Researcher: The target is the head-tail connector protein from Megasphaera: MADPTFPADDLKRLLHIDSNEELQNAQDLQAAAEIYLSNAGVEKDYNNALYRQVIISYVAKMMDQPDLLTNLSENTGLMLNGFIHQLRLSQTAGDTP

The starting minibinder is: SLSPAERAAIIEEIEKTQRHIKVLATLLERVQGRIKKAAKEVKKEPNDKKKRRKLKIALGMFTFLAENAQMLRIKLAMLKIELAQ

This is the structural model for those sequences.
């Protein structure tokens, strides 16, 4: 439970979260996204701005459009595939827009 | 045939995958509790849009977590097959 993550106030502000329950949902989704990315070859790195953007975008999308969560896991993966490829490239080959 | 280094790498990946499955199992239990609570609230007030949305989010979270866990269980099985040759 001590892994580095977004501070709770930043999650609340960026995602417009008003309740402790919504905050817990966002934090659970963040943990799940971290695991998903790790198994796609992108290790946790909150010093990397692109990694932070991928995590917050993933959590925001899942909370904003819950119907996407229940319909297609592959659509969720495709939506993030471009970001995952850019993260891998930035870790191995340098910065490529 | 696997070299000792290749075997060690697969074992490490198995252990990491097992740890991730444990985390996802804990999250699934937590979200399942949220679904039960939200479903009771919707039963009591079926026309309350906020309660319906809360249930919808919890159901979506459960689906995403379950799919993540399923992907990792498949990965784990494949890693175990690779280790056994």
């Amino acid at each position: 439970m001590a892994d580095p993550t977004f501070p709770a106030d930043d999650l609340k502000r960026l995602l417009h979260i008003d309740s402790n329950e919504e905050l817990q949902n966002a934090q659970d989704l963040q943990a799940a996204a971290e695991i998903y990315l790790s198994n796609a070859g992108v290790e946790k790195d909150y010093n990397n701005a692109l990694y932070r953007q991928v995590i917050i975008s993933y959590v925001a999308k899942m909370m904003d459009q819950p119907d996407l969560l229940t319909n297609l896991s592959e659509n969720t993966g495709l939506m993030l595939n471009g970001f995952i490829h850019q993260l891998r490239l930035s870790q191995t080959a340098g910065d490529t827009p | 045939s696997l070299s000792p280094a290749e075997r060690a790498a697969i074992i490490e990946e198995i252990e990491k995958t097992q740890r991730h499955i444990k985390v996802l199992a804990t999250l699934l239990e937590r979200v399942q509790g949220r679904i039960k609570k939200a479903a009771k609230e919707v039963k009591k007030e079926p026309n309350d849009k906020k309660k319906r949305r809360k249930l919808k989010i919890a159901l979506g979270m459960f689906t995403f977590l379950a799919e993540n866990a399923q992907m990792l269980r498949i990965k784990l099985a494949m890693l175990k097959i690779e280790l056994a040759q």

Modeller: All structures and binding outcomes here are computed predictions, not measurements.

Researcher: With the starting binder as the template, how does R30N+L72Y look for binding?

Modeller: Poor; predicted binding deteriorates sharply, so the template stays. Binder Arg30 forms a salt bridge with target Asp28, and binder Leu72 rests against target Asn39. Asparagine lacks the charge and tyrosine may crowd the site, but the mutant has no reliable placement to confirm either.

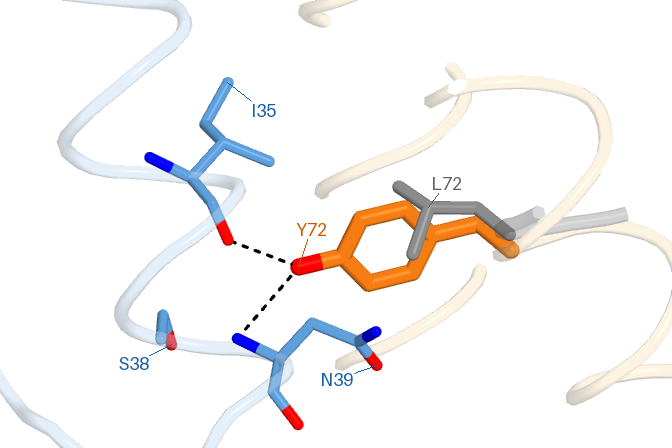
L72Y near target Ile35, Ser38 and Asn39, with the old side chain gray, the new one orange and target residues blue. These views use one predicted model apiece and draw its polar contacts as dashes; the text counts only contacts that most of the models share.

Researcher: Where does R34G+K75S land relative to the template?

Modeller: On par in the prediction, and it is not kept. Binder Arg34's bonds to target Asn25 and Asp28 vanish, as does Lys75's hydrogen bond to target Asn39. Either they are dispensable, or new packing elsewhere against target Pro66 and Asp28 compensates.

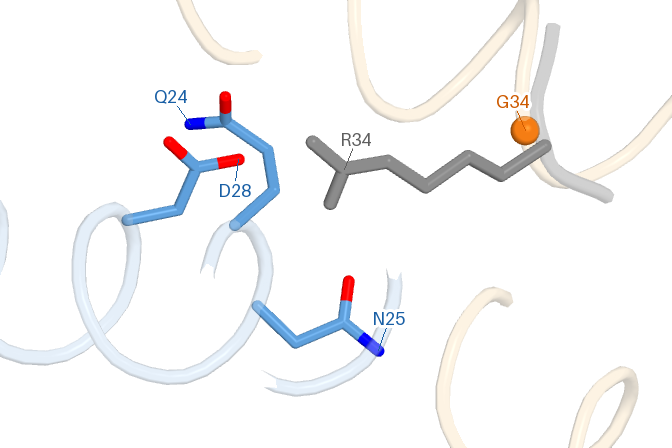
R34G beside target Gln24, Asn25 and Asp28.

Researcher: What happens to binding with R34Y+K75L?

Modeller: Predicted binding decreases, and the template stands. The same two polar side chains go, but this time the complex is uncertain. Since small replacements are tolerated, added bulk or hydrophobicity is a likelier cause than the missing bonds.

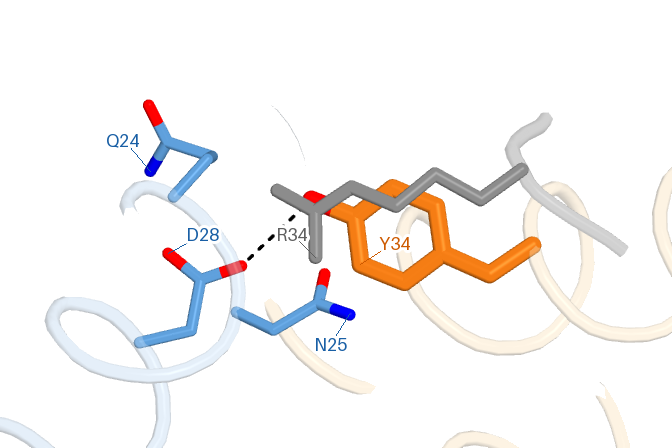
R34Y beside target Gln24, Asn25 and Asp28.

Researcher: How does binding shift, if at all, with R53Y+M61Y?

Modeller: The predicted shift is downward, so both are dropped. Binder Arg53 hydrogen-bonds to the backbone of target Met63, while binder Met61 lies against target Asn25 and Leu29. Rigid rings may fit poorly where flexible chains sit, though the new contacts are unresolved.

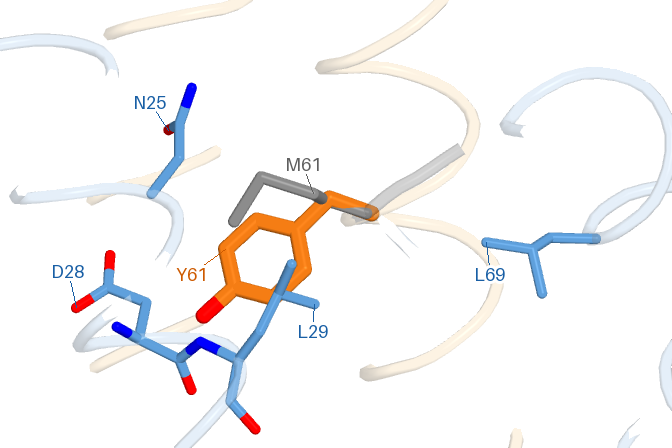
M61Y among target Asn25, Asp28, Leu29 and Leu69.

Researcher: Would H20W+L72Q bind better or worse than the template?

Modeller: Far worse, by prediction, and it is discarded. Binder His20 touches target Ile35 and hydrogen-bonds to target Asn39, which binder Leu72 also contacts. No dependable complex emerges, perhaps because two partners of that asparagine change at once.

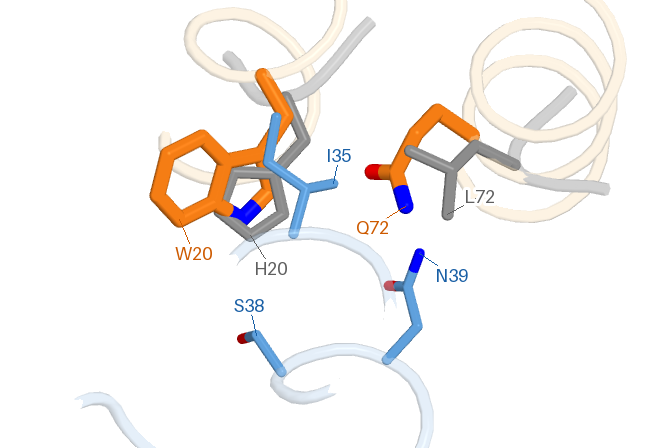
H20W+L72Q around target Ile35, Ser38 and Asn39.

Researcher: What would you expect from R53V+G60V+M71I?

Modeller: Expect weaker binding, so the template holds. Binder Val60 reaches target Leu69, which glycine only grazes. However, Val53 cannot hydrogen-bond to target Met63 as arginine does, and Ile71 gives up methionine's packing against target Tyr36. Binder Phe64 picks up that tyrosine, while Met61 loses target Asn25. The losses seem to outweigh the gains.

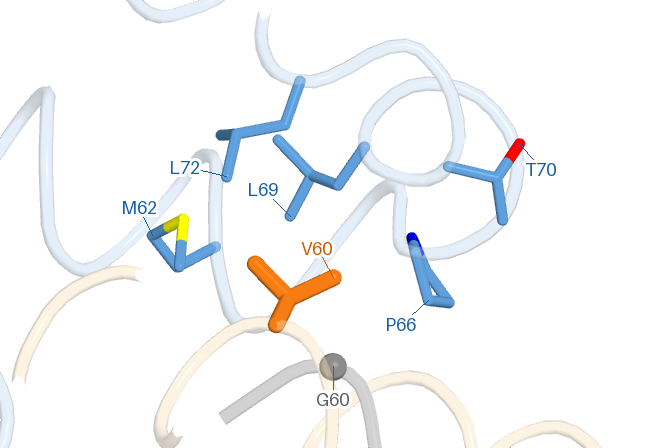
G60V near target Pro66, Leu69 and Thr70.

Researcher: How does L27E+I57H look?

Modeller: Poor; modelled binding deteriorates greatly, and neither is retained. Binder Leu27 sits against target Asp28, and Ile57 against target Pro66. Glutamate could repel the aspartate, and polar histidine may suit the proline ring less, but the mutant cannot be placed with confidence.

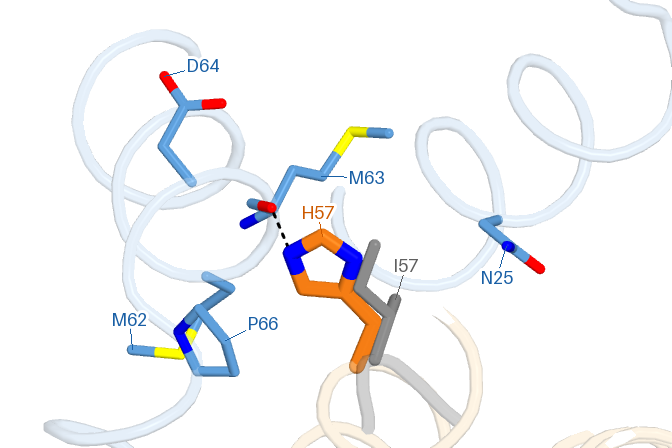
I57H near target Asn25, Met63 and Pro66.

Researcher: Where does R34F+N68L land?

Modeller: Above the template in predicted binding, and it takes over that role. Binder Asn68 only brushes target Ala32 and Tyr36, whereas Leu68 packs against both and target Ile35, a plausible hydrophobic match. Binder Phe34 trades arginine's polar bonds for packing against target Asn25. Elsewhere, Arg30 gains target Gln24 and Arg53 bonds to the backbone of target Asp64. Neither mutation can be credited alone.

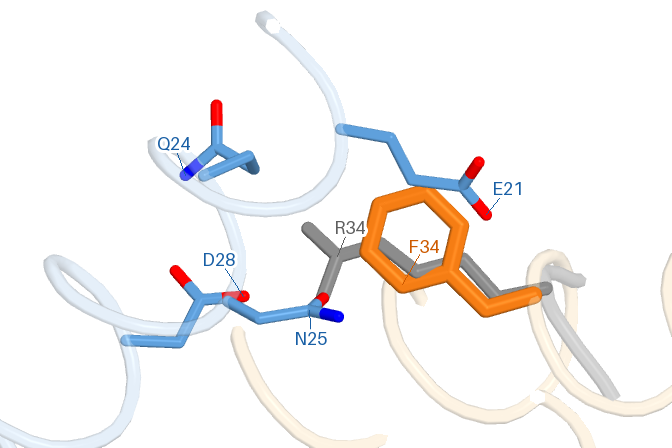
R34F beside target Glu21, Gln24, Asn25 and Asp28.

Researcher: What happens if M61Y+K75Y is introduced?

Modeller: Computed binding decreases steeply, leaving the template as it is. The mutations replace binder Met61, against target Asn25 and Leu29, and Lys75, bonded to target Asn39. The new arrangement is unclear. This second setback involving M61Y suggests limited room there, although each includes another mutation.

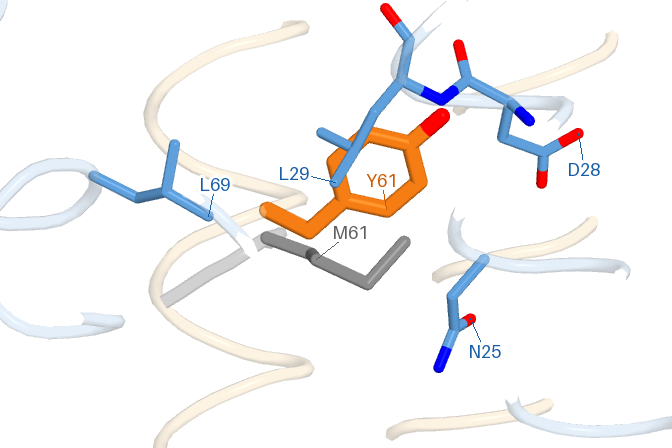
M61Y among target Asn25, Asp28, Leu29 and Leu69.

Researcher: How does binding shift with H20Y+R30F+I57T?

Modeller: Far downward in the prediction, so none carries forward. The binder gives up the histidine bonded to target Asn39, the arginine paired with target Asp28 and the isoleucine against target Pro66. Without a trustworthy complex, any of these could be responsible.

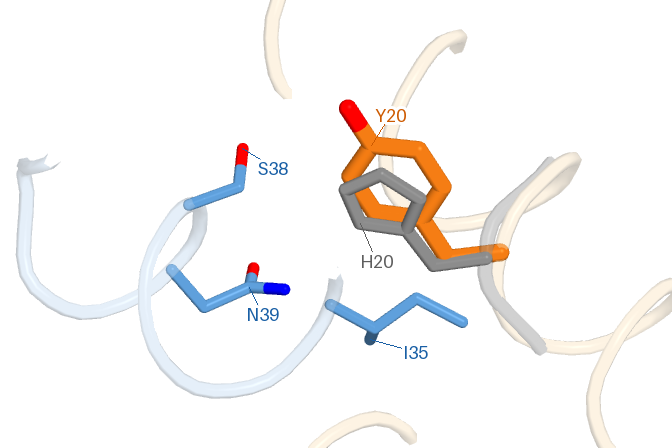
H20Y laid onto the template's pose, near target Ile35, Ser38 and Asn39.

Researcher: Would F34R+I57L bind better or worse?

Modeller: Better, as modelled, making it the new template. Restored binder Arg34 hydrogen-bonds to target Asn25, pairs with target Asp28 and touches target Gln24. Binder Leu57 keeps target Pro66 and adds target Asn25 and Met63, perhaps because leucine branches farther from the backbone than isoleucine. The binder also gains packing against target Leu69 and Thr70.

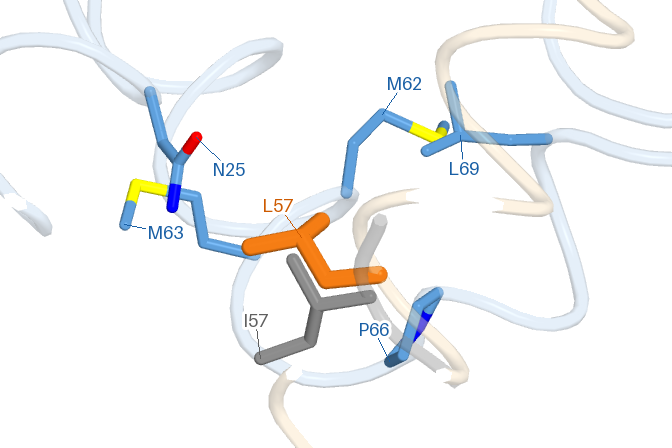
I57L among target Asn25, Met63 and Pro66.

Researcher: What would you expect from Q18K+L57T?

Modeller: Probably weaker binding, so the template is unchanged. Binder position 18 has no lasting target contact either way. The shorter, polar Thr57 only skims target Asn25, Met63 and Pro66, and packing elsewhere against target Pro66 and Thr76 lapses. That points to L57T without isolating it.

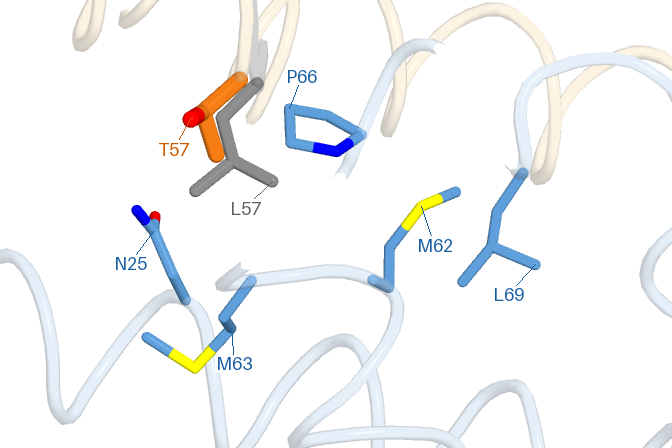
L57T among target Asn25, Met63 and Pro66.

Researcher: How does R53K+K54M look?

Modeller: Unremarkable, with predicted binding about unchanged, and it is not adopted. Binder Lys53 preserves arginine's backbone hydrogen bond and salt bridge with target Asp64, and packs against it and target Pro66. Binder Met54 exchanges a salt bridge with target Glu21 for contact with target Glu22, suggesting that bridge is replaceable.

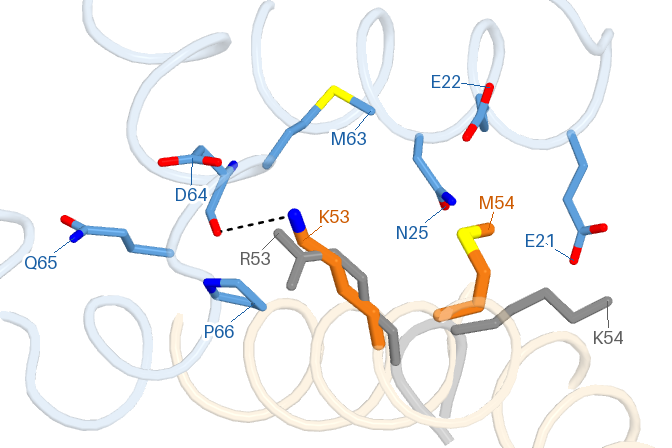
R53K+K54M near target Glu21, Glu22, Asp64 and Pro66.

Researcher: Where does H20W+L68I land?

Modeller: Below the template in the prediction, so it is set aside. Binder Trp20 touches target Ile35 and Ser38 but lacks histidine's bond to target Asn39, and Lys16 loses its bond to that serine. Binder Ile68 keeps target Ala32 and Tyr36 but misses target Ile35. New packing elsewhere apparently cannot make up the difference.

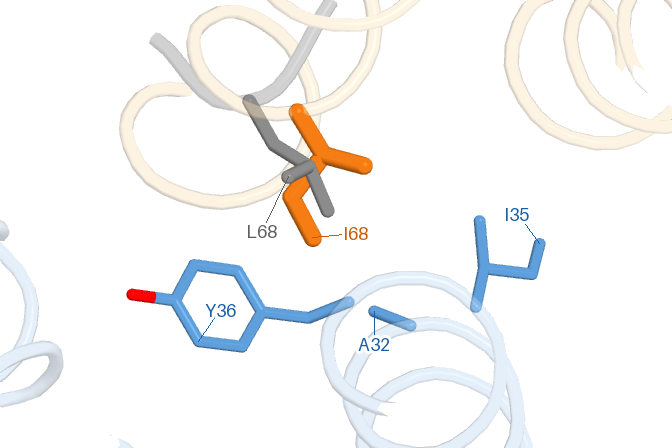
L68I beside target Ala32, Ile35 and Tyr36.

Researcher: What happens with R34F+E67Q?

Modeller: Predicted binding stays put, and so does the template. Binder Phe34 replaces arginine's polar bonds with packing against target Glu21 and Asn25. Binder Gln67, like glutamate, touches target Leu72 and hydrogen-bonds to its backbone, so charge seems unnecessary there.

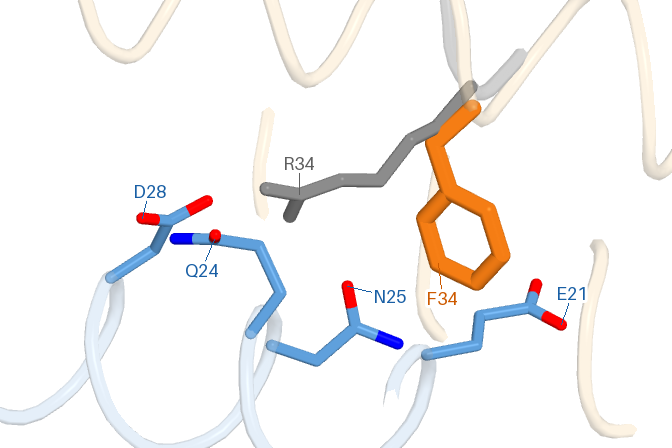
R34F beside target Glu21, Gln24, Asn25 and Asp28.

Researcher: How does binding shift with R53K+L59S+L65F?

Modeller: Upward, as computed, and this mutant becomes the template. Binder Leu65 scarcely reaches target Ala32, whereas Phe65 spreads over target Asp28, Leu29 and Ala32. Binder Lys53 keeps the backbone bond to target Asp64 and packs against it and target Pro66, without the salt bridge. Position 59 stays out of steady contact, and binder Met71 loses target Tyr36. The larger ring filling a gap is a plausible explanation, but three mutations arrive together.

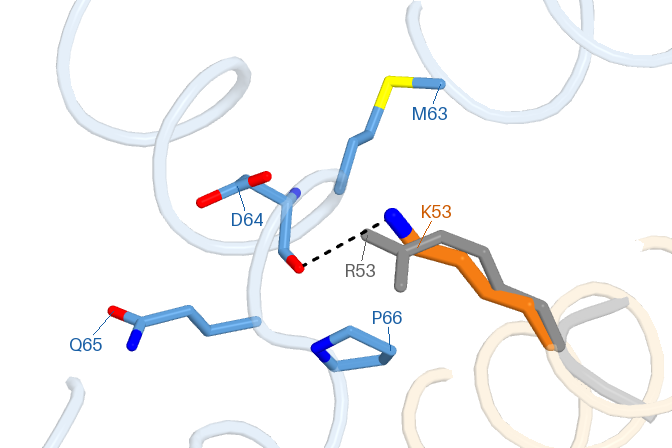
R53K near target Met63, Asp64, Gln65 and Pro66.

Researcher: Would H20I+R34H bind better or worse?

Modeller: Worse, by prediction, and it is not kept. Binder Ile20 retains target Ile35 but cannot hydrogen-bond to target Asn39, and His34 hardly reaches target Gln24 and Asn25. Binder Lys16 also loses target Ser38, and Val23 loses target Ile35. Because other mutants tolerate losing Arg34, position 20 is the likelier cause.

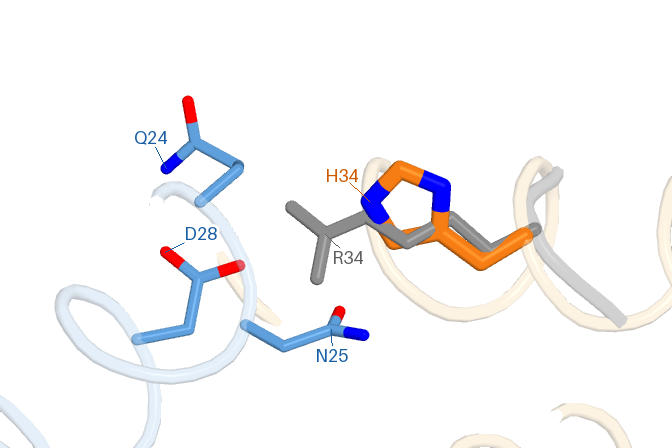
R34H beside target Gln24, Asn25 and Asp28.

Researcher: Which design ranks highest overall?

Modeller: The one carrying R53K+I57L+L59S+L65F+N68L, predicted to bind far better than the start, with a confidently modelled interface: SLSPAERAAIIEEIEKTQRHIKVLATLLERVQGRIKKAAKEVKKEPNDKKKRKKLKLASGMFTFFAELAQMLRIKLAMLKIELAQ

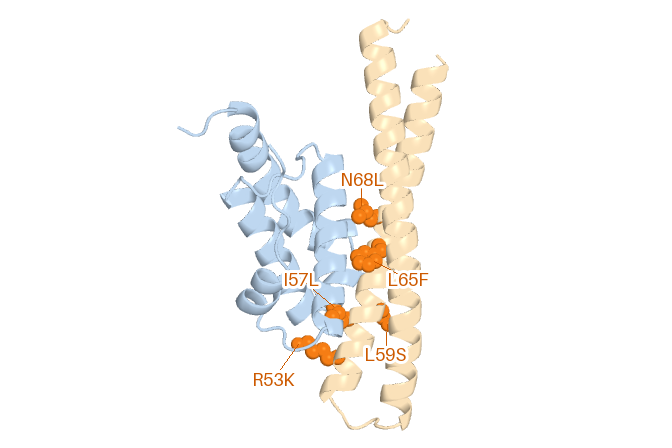
The final complex, with the target pale blue, the binder pale orange and side chains that differ from the start as orange spheres.

Researcher: What does this target want from a binder?

Modeller: The predictions favor a closely fitted hydrophobic face on the binder's second helix. That means leucine at 57 against target Met63 and Pro66, methionine at 61 and phenylalanines at 64 and 65 around target Leu29, and leucine at 68 against target Ala32, Ile35 and Tyr36.

Around that face, they favor binder His20 bonding to target Asn39, Val23 and Leu24 covering target Ile35, and Leu27 and Leu72 left in place. Positive binder residues at 16, 30, 53 and 56 meet target Glu43, Asp28, Asp64 and Asp67, respectively. Binder positions 34, 54, 67 and 75 appear to accept some substitutions.

They disfavor replacing binder His20, Arg30 or Leu72, and placing a polar residue at 57, tyrosine at 61 or an acid at 27. Each of these warnings is inferred from mutants carrying more than one change.